Substitutions in a minibinder against a Nocardia YokE-like protein

The target is a YokE-like PH domain-containing protein from Nocardia.

Target sequence: MDEFRRFADLTKSGGPYAGTAPSDVVYALAALAGGNDIEASHVWYTSEGRETTWVGLWLVPAGLIYVTAAYNEPNWTGTRESNAGRRRPSIFLSWYRRTADIKAIGINSIDGGSDPAGKQLVLHGEAVLELEGKPRQLTVKFGDAGSGASELLTKLRDRL

Starting binder sequence: MDQELVEIMAEHVKNNLRNQGLKYTEDSEKDVVYKFKKHLKPLFPELTEEIILEAFKTSKERYG

Backbone model:
Amino acid sequence: MDEFRRFADLTKSGGPYAGTAPSDVVYALAALAGGNDIEASHVWYTSEGRETTWVGLWLVPAGLIYVTAAYNEPNWTGTRESNAGRRRPSIFLSWYRRTADIKAIGINSIDGGSDPAGKQLVLHGEAVLELEGKPRQLTVKFGDAGSGASELLTKLRDRL
Amino acid sequence: MDQELVEIMAEHVKNNLRNQGLKYTEDSEKDVVYKFKKHLKPLFPELTEEIILEAFKTSKERYG
């Protein structure tokens, strides 16, 4: 499998809408990852009105990668791009932050219950990462079915 | 005014307009204000409309 496909597979969205991200997101991930293994991922997109917004978080051994891209096209995914040609995003932001530059993980809202066996808590909510520099914070929703957010946040917490 | 944030946003204005094939106009300024409030304000809580407008002006002077 070629290198593009490898990174594209790491942009697979969680939740009800299956898909991989447009090439701008794939290229940004590849550039920021360098030769590092991706140890966790949390990717999603929304389509609202005539706009698609992709957001991705990826954990590498020493850092966190963030990419967001907004497109003036509904349901804009890697598959649509492959068929219709490249469109450039209207909003694009990406960064790499060392885990040492993450000051805190907070919780803005929380809900939960027990699993069917009554053995473990099942949690969902919103976390806030406090970062050095600009941007200085990032909100991460966690607990949705199929989402990688909880695993990523757990691994990130263990490294602070 | 947070001049560091103005500089960061001015680069985003350039990229927004370049990626859309748009010129620096009153119409594109309105779209930039809307897009930046929607997508960037959550990441940059200190971002204000005044900073976005200054960034648009700076971007126009530098790249326009």

All structures and binding outcomes described here are computed predictions, not measurements.

Q: What does I8->L, in the binder's first helix, do?

A: It is predicted to be neutral, so the starting design stays. Isoleucine rests against target K134, whereas leucine, the same size but branched differently, only grazes it. Binder E4 also loses its salt bridge to K134, which suggests that neither contact is critical.

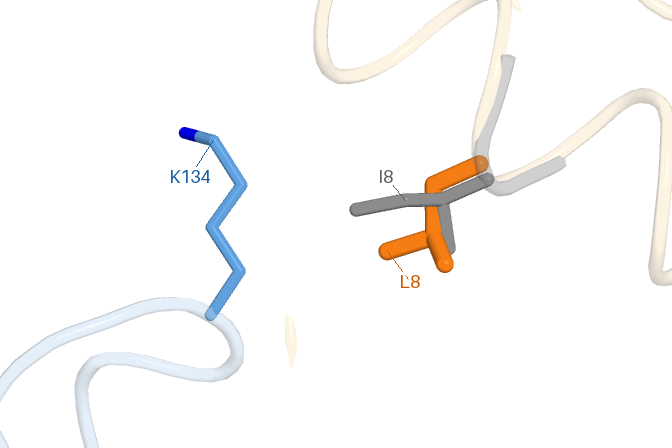
I8->L beside target K134, with the old side chain in gray, the new one in orange and the target in blue. Dashes in these pictures mark polar contacts in a single prediction; the text counts only contacts that most of the models share.

Q: How does the binder fare with H12->F + K35->N, one substitution in each of its first two helices?

A: The pair is expected to hurt badly. Phenylalanine still touches target L93 but cannot make histidine's hydrogen bond to the backbone of target F92. The short, neutral asparagine stays against target I91 but gives up lysine's salt bridge to target E51 and hydrogen bond to N72. These polar losses probably matter, though the blame cannot be divided between the substitutions.

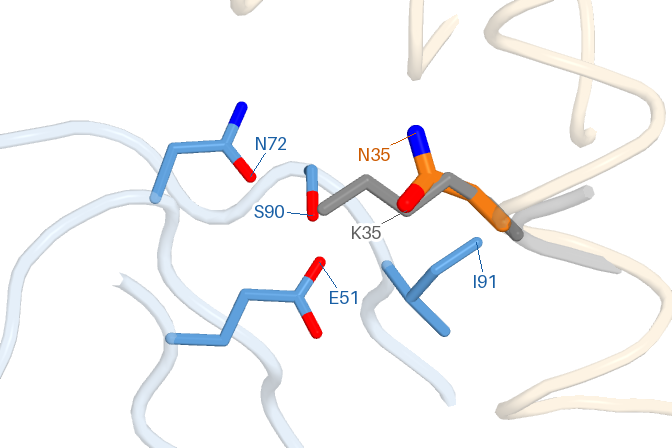
K35->N with target E51, N72, S90 and I91.

Q: What about L43->W, in the binder's second helix?

A: This is predicted to be very damaging. Leucine lies against target Y66, while tryptophan also hydrogen-bonds to it and reaches target L93 and L138. The added contacts do not explain the result, although the large ring may be hard to accommodate.

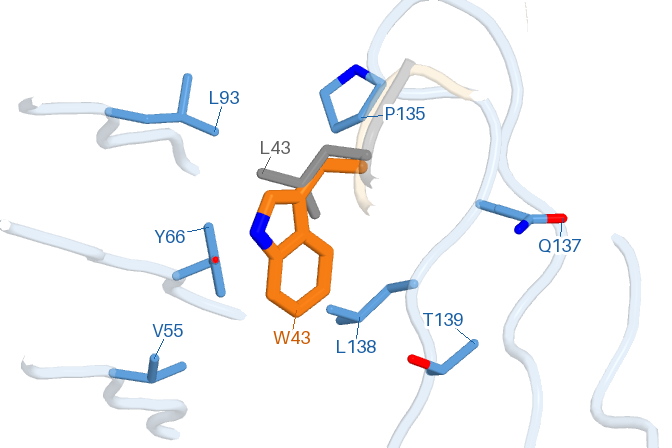
L43->W among target residues including Y66, L93 and L138.

Q: And tryptophan in the first helix, I8->W?

A: It is expected to hurt. The side chain leaves target K134 for target L93, and binder H12 loses its own contact with L93. Since leucine is tolerated here, the likely trouble is a bulky ring displacing a neighbor.

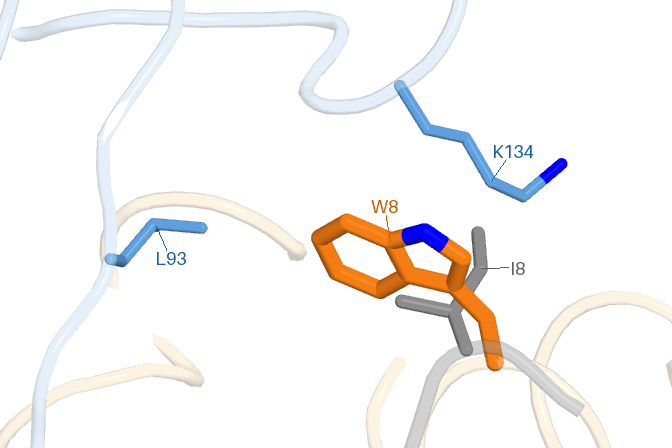
I8->W with target L93 and K134.

Q: What follows from K35->F alone, in the second helix?

A: The variant is predicted to be damaging. Phenylalanine sits against target N72 and I91, but replaces neither the salt bridge to target E51 nor the hydrogen bond to N72. Binder Y34 picks up a hydrogen bond to E51, apparently too little to make up for a nonpolar ring in this partly polar spot.

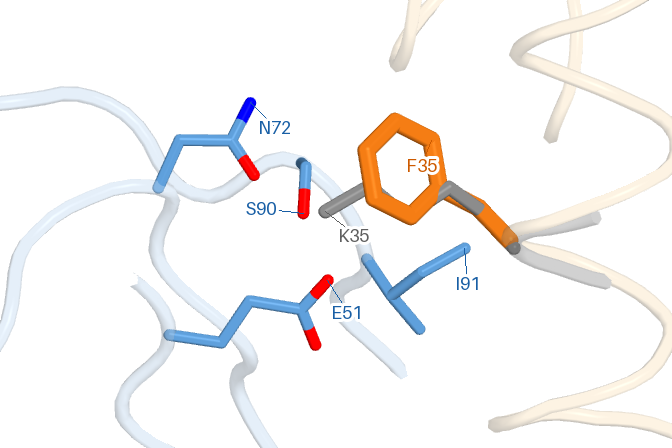
K35->F with target E51, N72, S90 and I91.

Q: How does N19->I, in the first helix, turn out?

A: It is expected to hurt. Asparagine hydrogen-bonds to the backbone of target P89. Isoleucine instead leans on target P89 and F92 and bonds to R88 through its own backbone. Binder N16 and Q20 both switch hydrogen-bond partners, so the cost may come from rearranging this row of polar contacts.

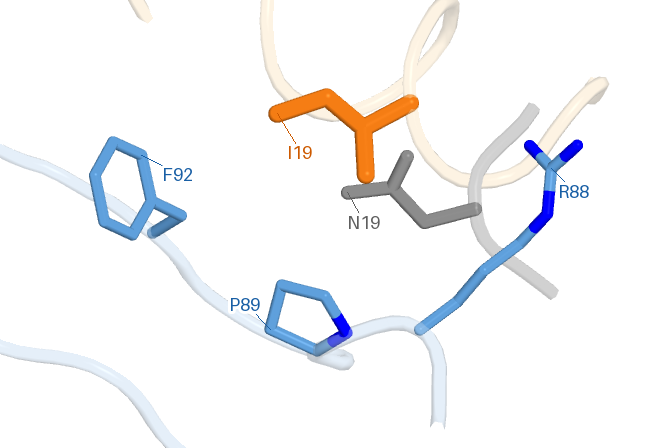
N19->I with target R88, P89 and F92.

Q: What happens with L43->V + F44->S, where the second helix runs into a loop?

A: Together they are predicted to be severely damaging, and the binder can no longer be placed reliably on the target. In the starting design, binder L43 covers target Y66 and binder F44 lies against target L93, K134 and P135. Shrinking both plausibly removes a nonpolar anchor, but their separate effects are unknown.

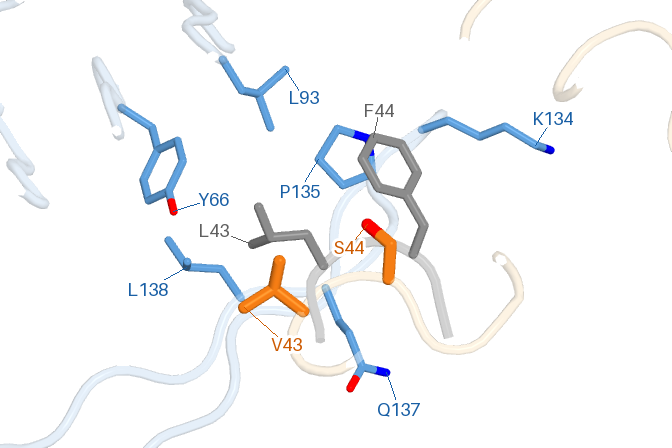
L43->V + F44->S laid onto the earlier design's pose, near target Y66, L93, K134 and P135.

Q: What do two glutamines do, H12->Q + L43->Q, in the first and second helices?

A: They are expected to help, and this variant becomes the best design so far. Binder Q12 keeps the hydrogen bond to the backbone of target F92 but leaves L93. Binder Q43 retains leucine's contact with target Y66, adds hydrogen bonds to Y66 and W95, touches P135 and L138, and pairs its backbone with that of target R136. A slim amide may suit the polar groups of those aromatic rings, though neither substitution can be credited alone.

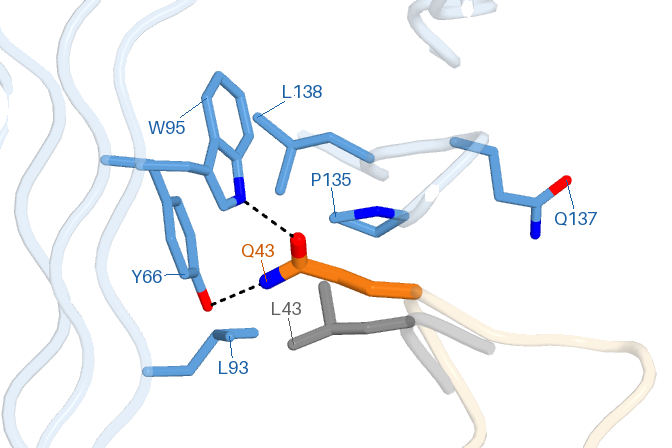
L43->Q among target residues including Y66, W95, P135 and L138.

Q: With both glutamines carried forward, what does P45->W do in the loop after the second helix?

A: It is predicted to be highly damaging. Proline nestles against target R136 and Q137, whereas tryptophan meets target N108, E126 and T139. Hydrogen bonds from binder H39 to target E51 and from the binder P42 backbone to target Q137 disappear. The rigid proline may be holding this loop in shape.

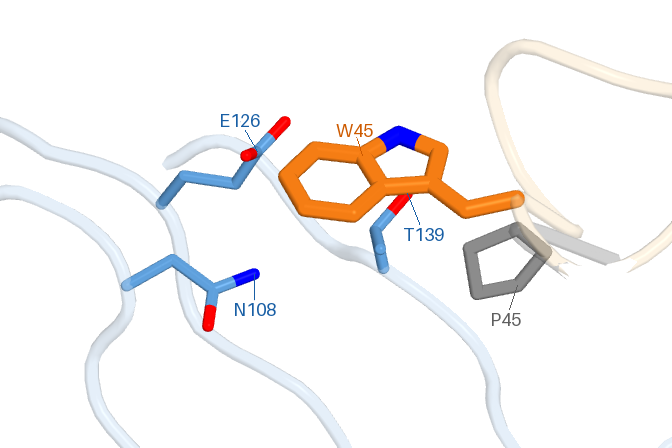
P45->W with target N108, E126 and T139, the old binder laid onto the new pose.

Q: What about D2->L, near the binder's N terminus?

A: This is expected to hurt greatly, and no dependable bound arrangement emerges. Aspartate forms a salt bridge with target K134, which uncharged leucine cannot do. That charge pair may help position the binder.

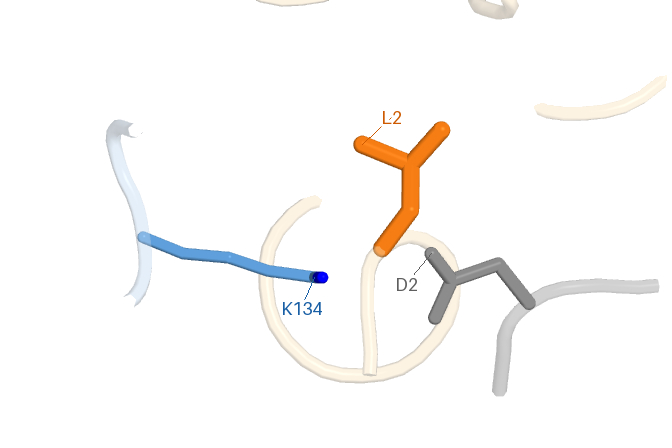
D2->L laid onto the earlier design's pose, beside target K134.

Q: How does the first helix take Q20->S?

A: The substitution is predicted to be tolerated, without gain, and is not kept. Serine preserves glutamine's hydrogen bond to target N72 but no longer lies against target S90. A small polar side chain seems sufficient here.

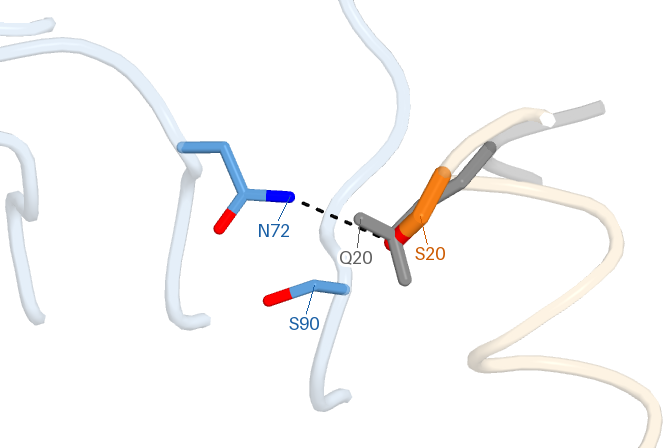
Q20->S with target N72 and S90.

Q: What is the effect of H39->E, in the second helix?

A: It is predicted to be strongly damaging. Histidine hydrogen-bonds to target E51 while resting on T53, A70 and I91. Glutamate keeps those three neighbors and bonds to T53, but brings a negative charge close to E51. Repulsion is the likely cause, and backbone hydrogen bonds from binder P42 and Q43 are lost too.

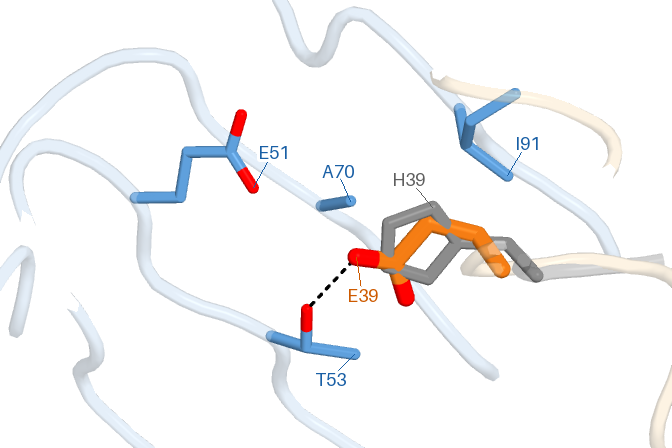
H39->E with target E51, T53, A70 and I91.

Q: And P42->D, further along that helix?

A: This is predicted to be advantageous, and it joins the glutamines in the best design so far. The backbone hydrogen bond to target Q137 remains, and aspartate adds bonds to both the backbone and side chain of target T139. Proline's ring cannot offer these, and they probably outweigh binder L40's lost contacts with target I91 and L93.

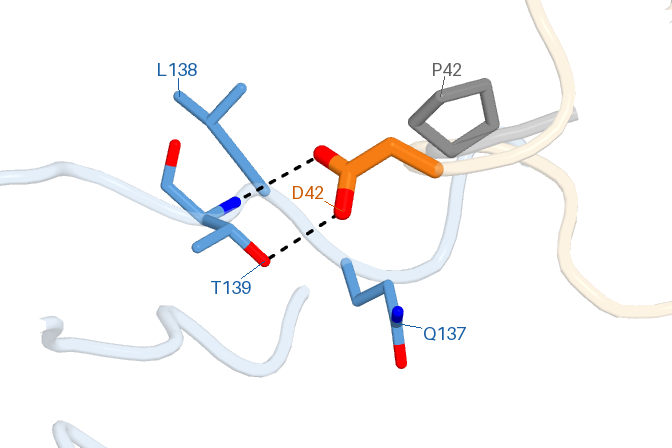
P42->D with target Q137, L138 and T139.

Q: With binder D42 in place, what does the loop substitution P45->H do?

A: It is expected to hurt a great deal. Histidine gives up proline's contact with target R136 and hydrogen-bonds to target Q137 and T139, while binder D42 loses its bonds to those same residues. As tryptophan also fares badly here, proline's hold on the backbone is a plausible common explanation.

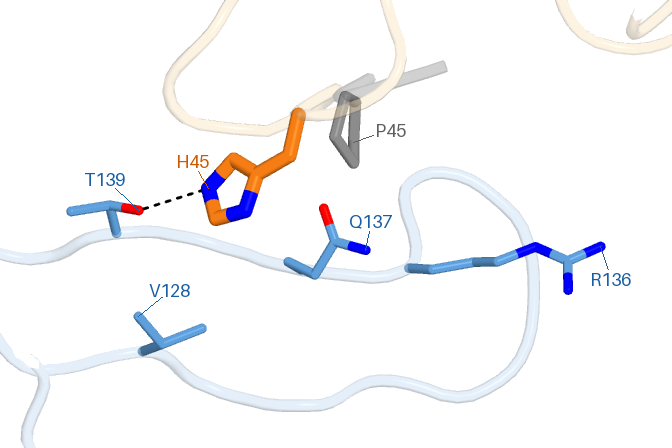
P45->H with target V128, R136, Q137 and T139.

Q: What comes of N19->F + K35->Y, in the first and second helices?

A: The combination is predicted to be very damaging. Phenylalanine lies across target R88, P89 and F92 without asparagine's bond to the P89 backbone. Tyrosine keeps lysine's hydrogen bond to target N72 but not its salt bridge to E51. Binder Q12 also loses its bond to target F92. Either substitution could be responsible, since each position has already fared poorly with a nonpolar replacement.

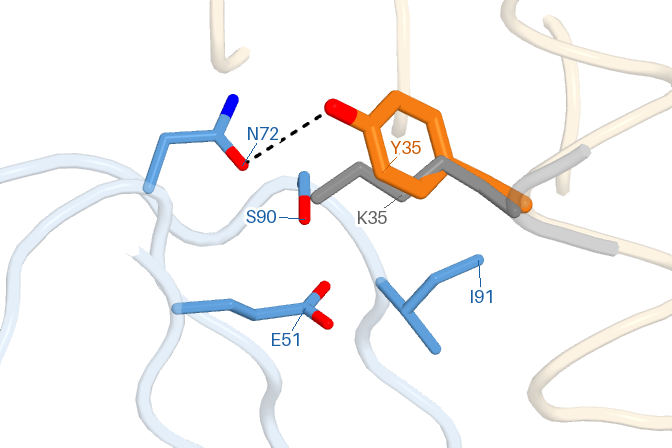
K35->Y with target E51, N72, S90 and I91.

Q: How does N16->S, in the first helix, fare?

A: It is expected to help and enters the best design so far. Like asparagine, serine hydrogen-bonds to the backbone of target S90. Binder N19 now rests against target P89, and binder K35 meets target S90 while losing its salt bridge to E51, so that bridge appears dispensable. The shorter side chain may let the helix settle more snugly, though the contacts do not establish this.

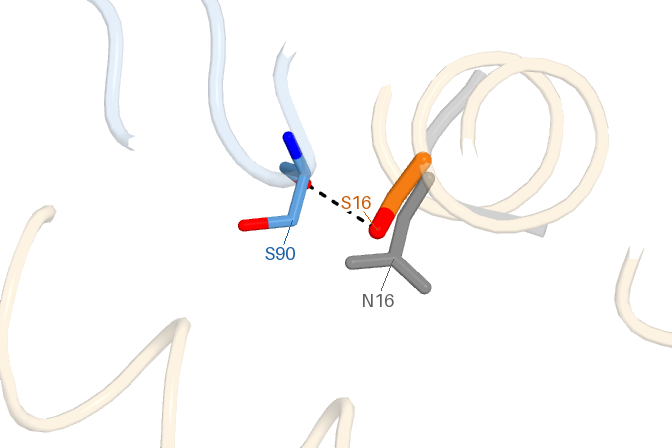
N16->S beside target S90.

Q: What does Q43->V do in the second helix?

A: It is predicted to be damaging. Valine touches target Y66, L93 and P135 but lacks glutamine's hydrogen bonds to Y66 and W95, and the backbone pairing with target R136 goes too. Neighboring binder D42 also loses some of its bonds. This single substitution supports the idea that glutamine's polar contacts matter here.

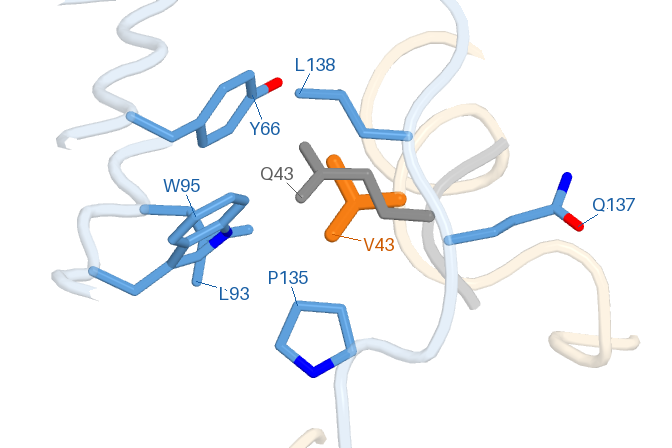
Q43->V among target residues including Y66, L93, W95 and P135.

Q: What about L40->Y, in the same helix?

A: It is predicted to be tolerated, with no real change, and is not kept. Leucine, by now back against target L93, gives way to a tyrosine that also reaches target I91 and hydrogen-bonds to the F92 backbone. Binder Q12 loses its own bond to F92, so the exchange may simply cancel out.

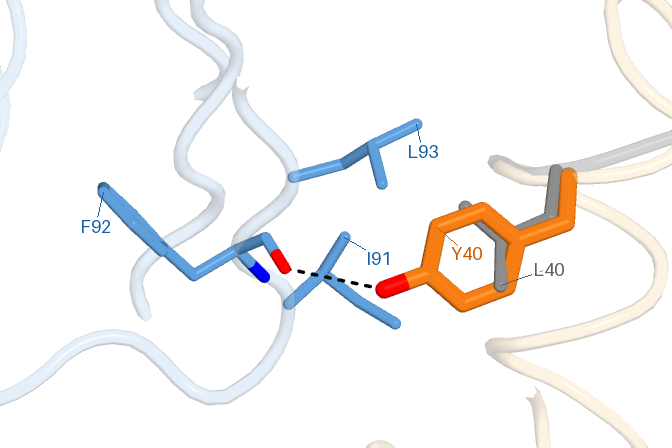
L40->Y with target I91, F92 and L93.

The best design overall carries H12->Q + N16->S + P42->D + L43->Q, a combination predicted to be highly advantageous over the start.

Final binder sequence: MDQELVEIMAEQVKNSLRNQGLKYTEDSEKDVVYKFKKHLKDQFPELTEEIILEAFKTSKERYG

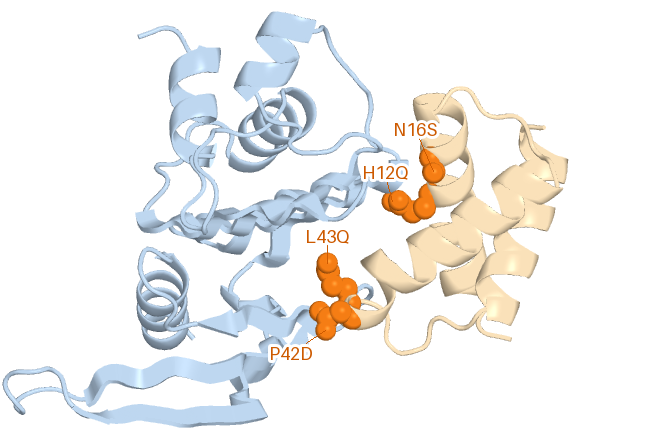
The final complex, with the target in pale blue, the binder in pale orange and side chains that differ from the start as orange spheres.

Along the binder's first helix, the predictions favor polar side chains that hydrogen-bond to the target's backbone: Q12 to target F92, S16 to target S90 and N19 to target P89. Binder position 20 can reach target N72 with either glutamine or serine.

In the second helix, they favor lysine at 35 beside target N72, histidine at 39 beside target E51, aspartate at 42 for target T139 and glutamine at 43 for target Y66 and W95. Binder F36, L40 and F44 provide nonpolar cover for target I91 and L93, with tyrosine tolerated at 40. In the loops, the modelled interface pairs the acidic binder residues D2 and E46 with target K134, and proline is preferred at 45.

The predictions argue against tryptophan at binder positions 8 and 43, isoleucine at 19, phenylalanine at 35, valine at 43, a negative charge beside target E51 and the loss of the binder's charge at position 2. Extra contacts alone are a poor guide, since no variant that introduces a large aromatic ring is expected to help.